Designing an antibody against a bacterial BRCT domain-containing protein

A lone tryptophan, in a loop near the end of the chain, is the most distinctive residue of this site on a bacterial BRCT domain-containing protein. The site also takes in an acidic helical stretch and parts of strands and other loops.

The target sequence is: MSKVKKSDLQEYVEDQGGSLVKLTNGNYNIRKGDKSINIGKPDSSNKWAEAQLRRAWGDATGIPKPDWL

The starting antibody Fv is: VH: QVQLVQSGAEVKKPGASVKVSCKASGYTYSLYAFHWVRQAPGQGLEWMGRIYLKSREIKYAPRLQDRVTMTRDTSTSTVYMELSSLRSEDTAVYYCARFVYSDDDDIYALDYWGQGTTVTVSS VL: DVVMTQSPLSLPVTLGQPASISCKSSQSLLNSGGNNRLNWFQQRPGQSPRRLIYKASYRLSGVPDRFSGSGSGTDFTLKISRVEAEDVGVYYCMQSYDEHRTFGQGTRLEIK

Predicted starting complex, target first:
């Protein structure tokens, strides 16, 4: 099952003008301006399943979902 | 393990176009942006833009946006930079690079740079 | 565009002595995630550039610990604690805060 590494996701998100923010419960938000989406927790290797990201990725931040998600 | 191999040197006349390729070997096609950076003789580095292999998002430097086009071919793991309406001041070495964040998995936190492609614009 | 200003532009240094390079940005590089989006690159004579530092202070893998970066907001510094012969080259800062990246002018480090 294809997974996305935290560092790769962080670089993409920051390149789009956003931030990847860890919450106290271990979930992560993708944030841009005052908008956020919650993408849940990564696995123990700091990776998200592609399906997890596809399900969580919305339009709220204006950061485009990568075409391959 | 990852290598970026660029196309060979080019000699062009003013007004022509040039298209430089950058082929990635050993690369997974994830979220990595490829950056194009050029350097005129004796001068500093100039960022030209960046492109993803698997996203439609492309950013160009404003000074070049009317003359530069970046494209990709995912089947060959290759990105391209095309600069049109060439001028003598476009004489430079053109680099492609991929920048990698280092975090908890520092073992693979290495940037990758192509060898550079010299483009000479002369009459 | 964000303007990046380096000083000095030329830095002759005695082998084994420290070196310090300043980079100032026309606007803050601290993003909403708490990261200073400032990078340092080295270009040795005749070679492709390589990145030494990202997020102002983090070394890339394989970069000797005699290189250190510091600073926040608009003022950043690259330090070499003991200059070695292989450190000769040009050093550039680059901001990655804005979607349009920009480099400083470069600082040429030479052994005097």
């Amino acid at each position: 099952m294809s997974k996305v590494k935290k560092s790769d996701l962080q670089e993409y998100v920051e390149d789009q003008g956003g931030s990847l923010v860890k919450l106290t419960n271990g979930n992560y938000n993708i944030r841009k301006g005052d908008k956020s989406i919650n993408i849940g927790k990564p696995d123990s290797s700091n990776k998200w399943a592609e399906a997890q990201l596809r399900r969580a990725w919305g339009d709220a931040t204006g950061i485009p979902k990568p075409d391959w998600l | 393990q990852v290598q970026l191999v660029q196309s060979g040197a080019e000699v062009k006349k003013p007004g022509a176009s040039v298209k430089v390729s950058c082929k990635a070997s050993g690369y997974t096609y994830s979220l990595y942006a490829f950056h194009w950076v050029r350097q005129a003789p004796g001068q500093g580095l100039e960022w030209m833009g960046r492109i993803y292999l698997k996203s439609r998002e492309i950013k160009y430097a404003p000074r070049l946006q009317d003359r530069v086009t970046m494209t990709r071919d995912t089947s060959t793991s290759t990105v391209y930079m095309e600069l049109s309406s060439l001028r003598s001041e476009d004489t430079a070495v053109y680099y492609c690079a991929r920048f990698v964040y280092s975090d908890d998995d520092d073992i693979y936190a290495l940037d990758y740079w192509g060898q550079g492609t010299t483009v000479t614009v002369s009459s | 565009d964000v303007v990046m200003t380096q000083s000095p532009l030329s830095l002759p240094v005695t082998l084994g002595q420290p070196a310090s390079i300043s980079c100032k940005s026309s606007q803050s590089l601290l993003n909403s995630g708490g990261n200073n989006r400032l990078n340092w690159f080295q270009q040795r004579p005749g070679q492709s550039p390589r990145r030494l530092i990202y997020k102002a202070s983090y070394r890339l893998s394989g970069v000797p610990d005699r290189f250190s970066g510091s600073g926040s907001g608009t003022d950043f510094t690259l330090k070499i604690s003991r200059v070695e012969a292989e450190d000769v080259g040009v050093y550039y800062c680059m901001q990655s805060y804005d979607e349009h990246r920009t480099f400083g002018q470069g600082t040429r480090l030479e052994i005097k």

Every structure here is a computational prediction, and every outcome is calculated from the modelled interface rather than measured. H: and L: mark the antibody's heavy and light chains, and residues without a prefix belong to the target. Numbering runs sequentially along each chain. Each mutant is compared with the parent sequence, meaning the best design so far.

What does H:R56N/L:R101N do to the starting design?

The mutant ranks worse. It replaces positive arginines in CDR-H2 and CDR-L3 with shorter, neutral amides. Neither design docks reliably, so contacts cannot explain the difference.

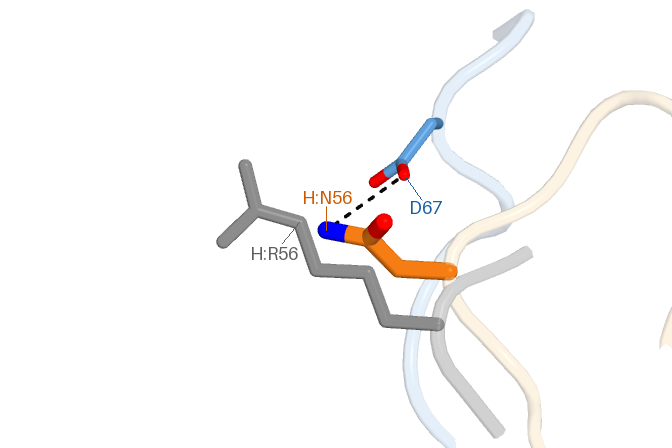
H:R56N is shown with Asp67, with the old side chain in gray, the new one in orange and the target in blue. Only one of the repeated predictions is pictured each time, with dashes for its possible hydrogen bonds; a bond that most other predictions lack is treated as absent in the text.

How does H:L31I/H:K54I fare?

It also ranks worse. CDR-H1 receives a differently branched side chain and CDR-H2 trades a charge for a hydrophobic group, but the binding mode remains uncertain.

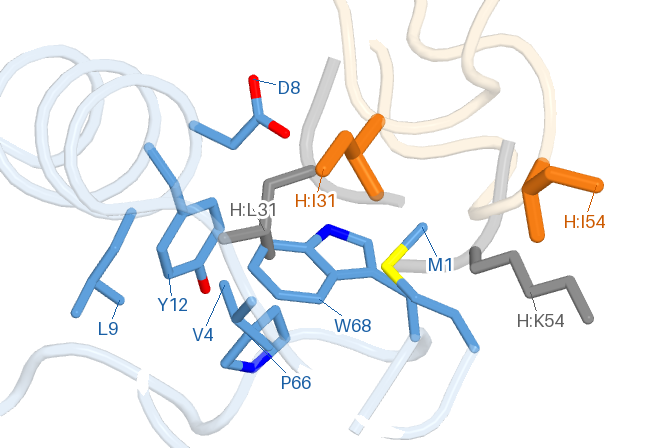
H:L31I/H:K54I appears with target residues including Asp8, Tyr12 and Trp68.

What is the effect of H:K54Y/L:R101H?

The pair is predicted to impair binding. Rings replace long, basic side chains in CDR-H2 and CDR-L3, again without a dependable complex to interpret.

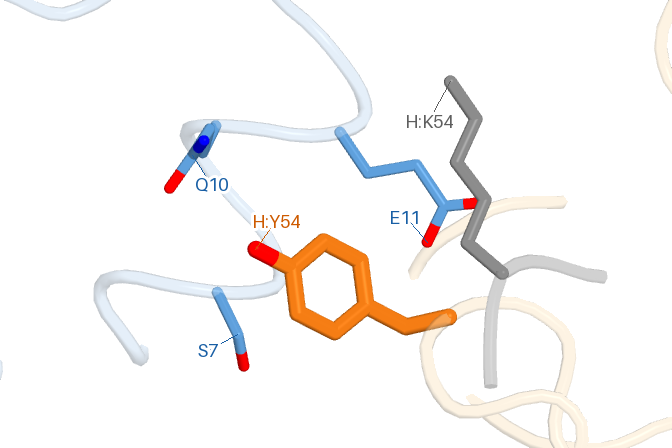
H:K54Y is drawn with Ser7, Gln10 and Glu11, with the old binder laid onto the new pose.

How does H:E57F compare with the parent sequence?

Swapping this CDR-H2 acid for a hydrophobic ring ranks worse. The antibody's placement is still unresolved, and the starting design remains the parent sequence.

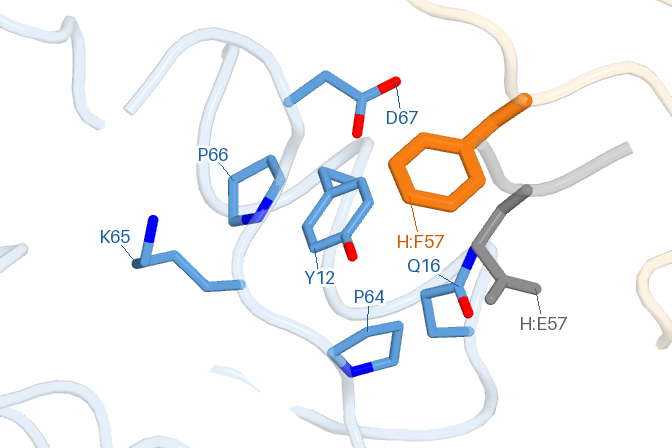
H:E57F is shown with target residues including Tyr12, Gln16 and Pro66.

What happens with L:K55Y?

This change is predicted to improve binding and is carried forward. The antibody now docks credibly, with L:Tyr55 of CDR-L2 lying against Glu14 and hydrogen bonding to Gln10 and Glu14. Tyrosine probably suits this helix because it offers both a broad packing surface and a hydroxyl.

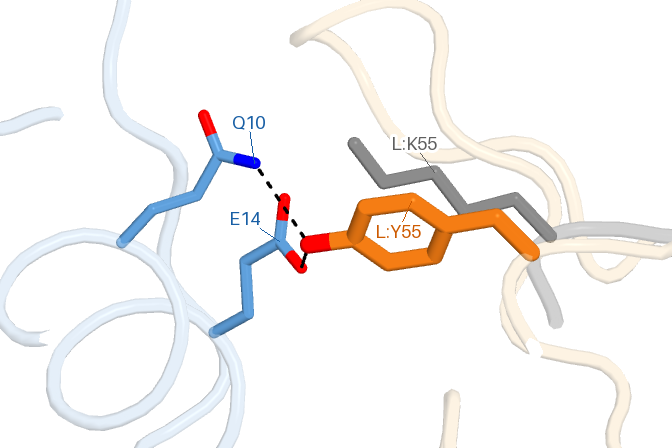
L:K55Y appears with Gln10 and Glu14.

What follows from H:A33L?

The mutant ranks better and becomes the parent sequence. Alanine at this CDR-H1 position makes no consistent contact, whereas leucine rests against Glu11 and Asp15, plausibly filling space beside the helix. The antibody also shifts. H:Tyr52 meets Asp15, and hydrogen bonds form from H:Ser55 to Asp67 and from H:Glu57 to Gln16. Those from H:Ser30 to Trp68 and H:Tyr32 to Asp8 disappear, and H:Leu31 leaves Tyr12.

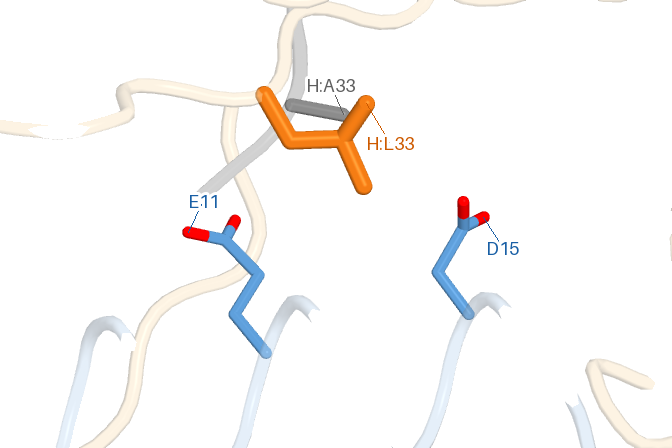
H:A33L is drawn with Glu11 and Asp15, with the old binder laid onto the new pose.

What does the reversal L:Y55K do in this setting?

It is predicted to destabilize the complex. Lysine forms a salt bridge with Glu14 but gives up tyrosine's packing and its bond to Gln10. Heavy-chain contacts with Lys6, Ser7 and Asp15 are lost too. Matching charge appears to be worth less here than the ring and hydroxyl.

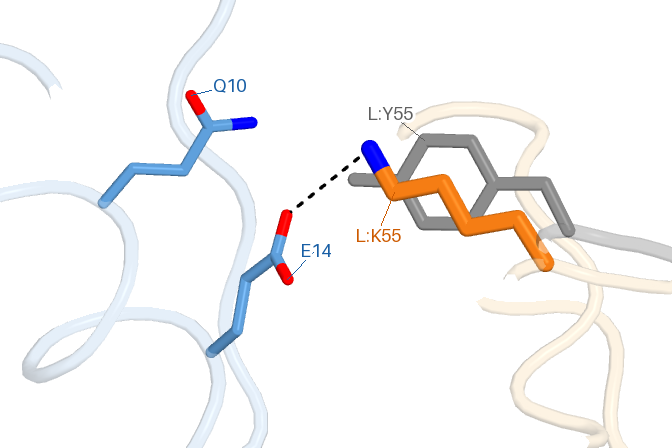
L:Y55K is shown with Gln10 and Glu14.

Where does L:G33S rank?

It ranks worse than the parent sequence. The CDR-L1 glycine bonds to Ser19 through its backbone, and serine keeps a bond to that residue. L:Ser32 gains a bond to the target's Gly33 backbone but stops packing against Arg31, while L:Tyr55 loses its bond to Gln10. Glycine may permit a better-fitting loop shape.

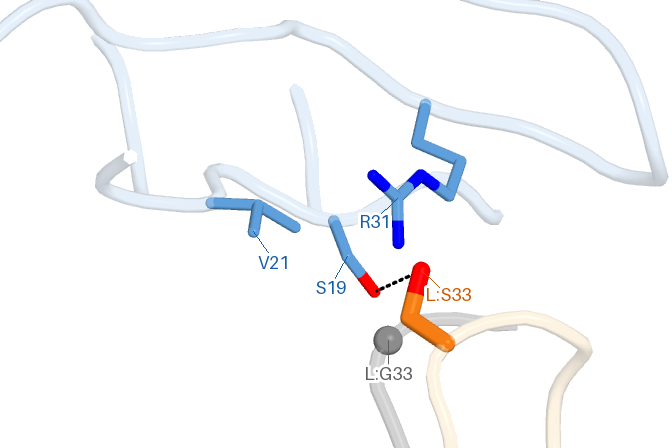
L:G33S appears with Ser19, Val21 and Arg31.

How does the complex respond to H:Y101N?

Predicted binding is about the same, and tyrosine is retained. Asparagine in CDR-H3 loses the ring's packing against Gln10 and Glu14, but still bonds to Glu14 and adds a backbone bond to Gln10. Elsewhere, H:Asp103 loses contacts with Lys5 and Ser7, while salt bridges to Asp8 and Lys6 and a bond to Asn46 appear. These gains and losses may cancel.

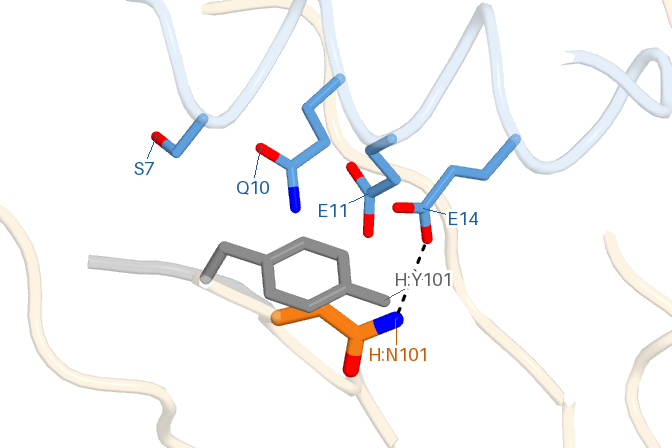
H:Y101N is drawn with Ser7, Gln10, Glu11 and Glu14.

What comes of H:R98H?

The change is predicted to impair binding. H:Arg98 of CDR-H3 forms a salt bridge with Glu11, whereas histidine has no lasting target contact. Being shorter and mostly neutral, it probably lacks both the reach and the charge.

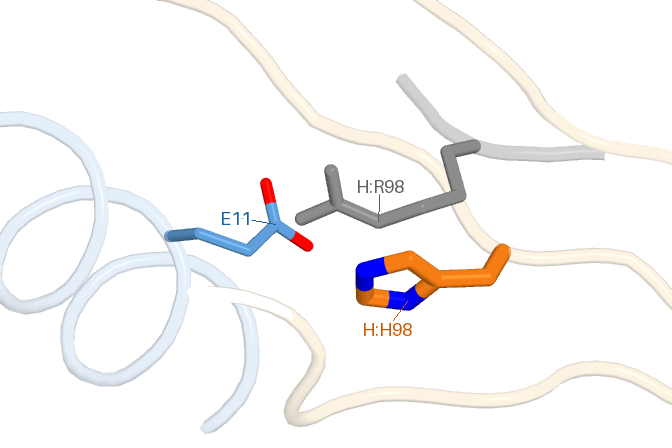
H:R98H is shown with Glu11.

How does H:F99Y/L:Y55K perform?

It ranks far worse. In the parent sequence H:Phe99 only grazes Glu11 and L:Tyr55 holds Gln10 and Glu14, but the mutant has no reliable placement at all. Since L:Y55K alone costs less, the added hydroxyl in CDR-H3 likely contributes, at least in this combination.

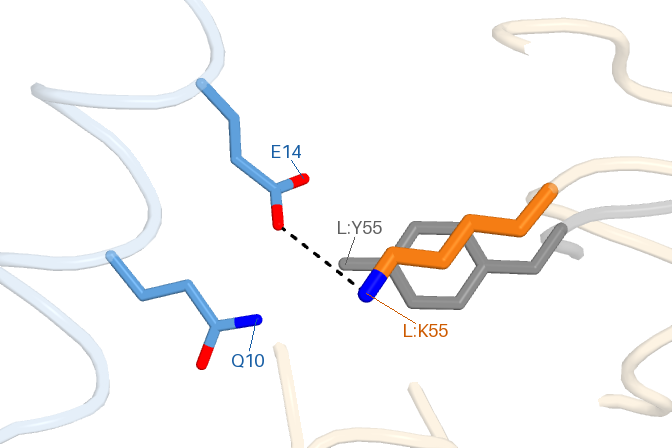
L:Y55K appears with Gln10 and Glu14.

What is the result of H:L31I/L:N31D?

The pair is predicted to stabilize the complex, and both changes are kept. H:Leu31 packs against Asp8 and Trp68, while isoleucine makes no regular contact in this model. L:Asp31 bonds to Ser19 just as asparagine does, and heavy-chain bonds to Asp67 and Lys6 vanish. The contacts do not explain the gain, and neither change can be credited alone.

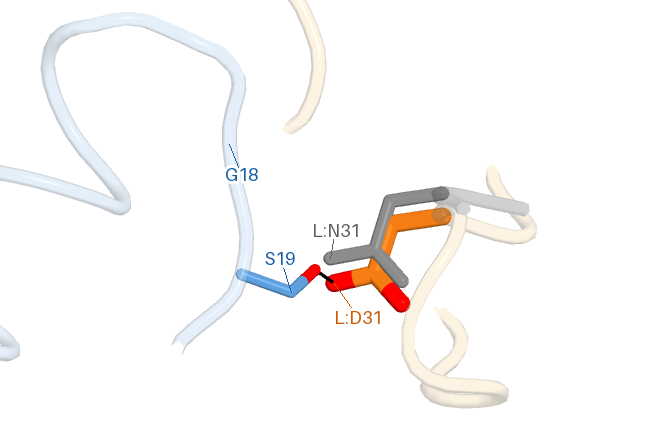
L:N31D is drawn with Gly18 and Ser19.

What does H:S102D/L:D31N do?

This mutant ranks worse. Either residue at H:102 merely brushes Ser7, while the restored L:Asn31 lacks aspartate's bond to Ser19. The salt bridge from H:Asp103 to Lys5 also goes, although some new hydrogen bonds form elsewhere. This fits a preference for aspartate at L:31, but the accompanying change leaves the cause open.

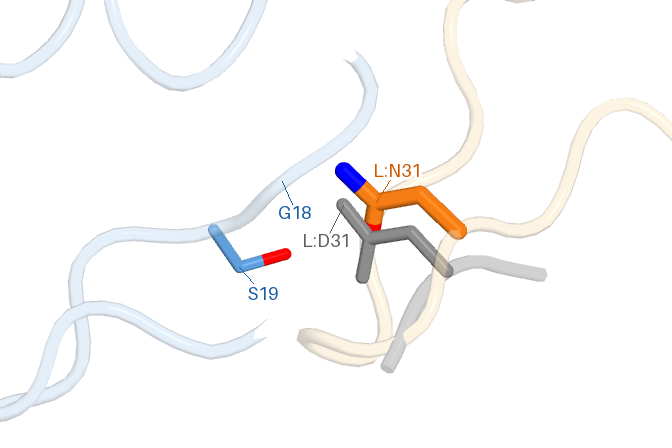
L:D31N is shown with Gly18 and Ser19.

How does H:Y29D/H:E57D compare?

It ranks better and becomes the parent sequence. H:Tyr29 skims Lys5 and Asp8, and its replacement skims only Lys5. H:Asp57, like the longer glutamate, bonds to Gln16 while sitting near the like-charged Asp15. With contacts so similar, the source of the gain is unclear.

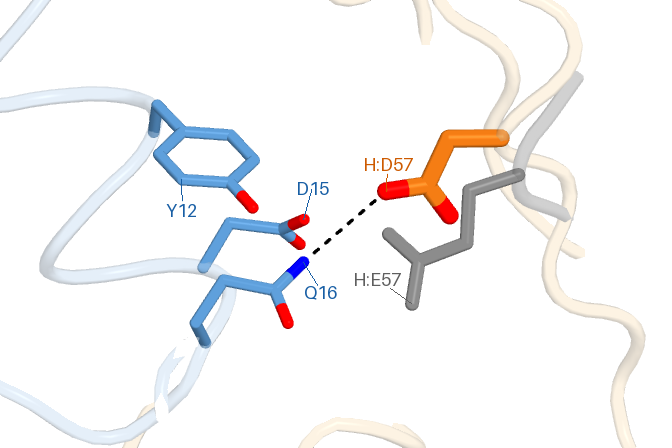
H:E57D appears with Tyr12, Asp15 and Gln16.

What is the effect of H:Y52F?

The ranking is essentially unchanged, and the parent sequence stays. Phenylalanine preserves the CDR-H2 packing against Tyr12 and Asp15 but loses the hydrogen bond to Asp15. This suggests that the hydroxyl is dispensable here.

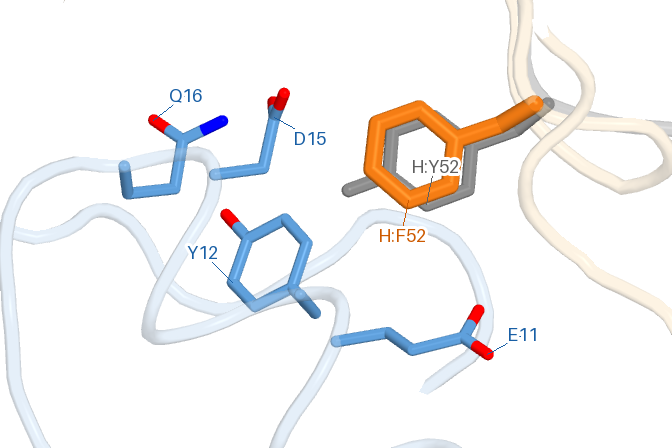
H:Y52F is drawn with Glu11, Tyr12, Asp15 and Gln16.

What happens with H:D104S/L:R37H?

Together they are predicted to impair binding severely. Either residue at H:104 has only glancing contact with Lys6 and Asn46. L:Arg37 of CDR-L1, however, packs against Glu14, forms a salt bridge with it and bonds to the backbones of Glu14 and Gly18. Histidine keeps only the packing, and light-chain bonds to Gln10, Ser19 and Arg31 disappear. Losing arginine is the likelier cause, though it is not tested alone.

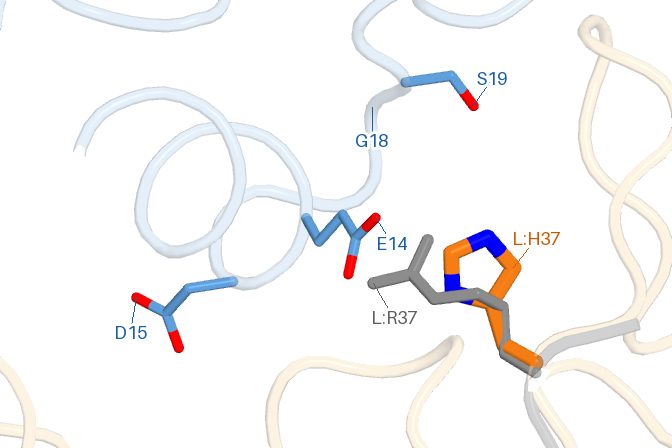
L:R37H is shown with Glu14, Asp15, Gly18 and Ser19.

The best design overall carries H:Y29D/H:L31I/H:A33L/H:E57D and L:N31D/L:K55Y. It ranks far better than the start, and its interface is predicted with moderate confidence.

Its sequence is: VH: QVQLVQSGAEVKKPGASVKVSCKASGYTDSIYLFHWVRQAPGQGLEWMGRIYLKSRDIKYAPRLQDRVTMTRDTSTSTVYMELSSLRSEDTAVYYCARFVYSDDDDIYALDYWGQGTTVTVSS VL: DVVMTQSPLSLPVTLGQPASISCKSSQSLLDSGGNNRLNWFQQRPGQSPRRLIYYASYRLSGVPDRFSGSGSGTDFTLKISRVEAEDVGVYYCMQSYDEHRTFGQGTRLEIK

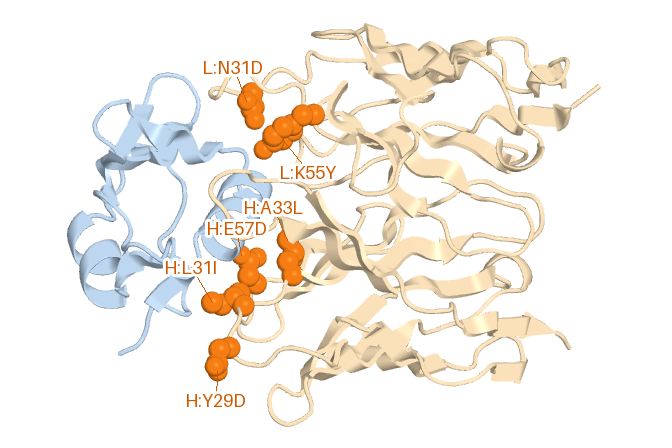
The whole final complex shows the target in pale blue, the binder in pale orange and the side chains that differ from the start as orange spheres.

For this target, the predictions favor meeting the acidic helix with long, positive side chains: H:Arg98 at Glu11, L:Arg37 at Glu14, and H:Arg50 and L:Arg101 at Asp15. They also favor packing against that helix, with tyrosine at L:55 and leucine at H:33. Either tyrosine or phenylalanine serves at H:52, and either tyrosine or asparagine at H:101.

Around this core, the favored design places short polar groups, with H:Asp103 at Lys5 and Ser7, H:Asp57 at Gln16 and L:Asp31 at Ser19, and it keeps glycine at L:33. The predictions argue against shortening the helix-facing arginines to histidine, and against choosing by charge alone, as with lysine at L:55, especially alongside tyrosine at H:99.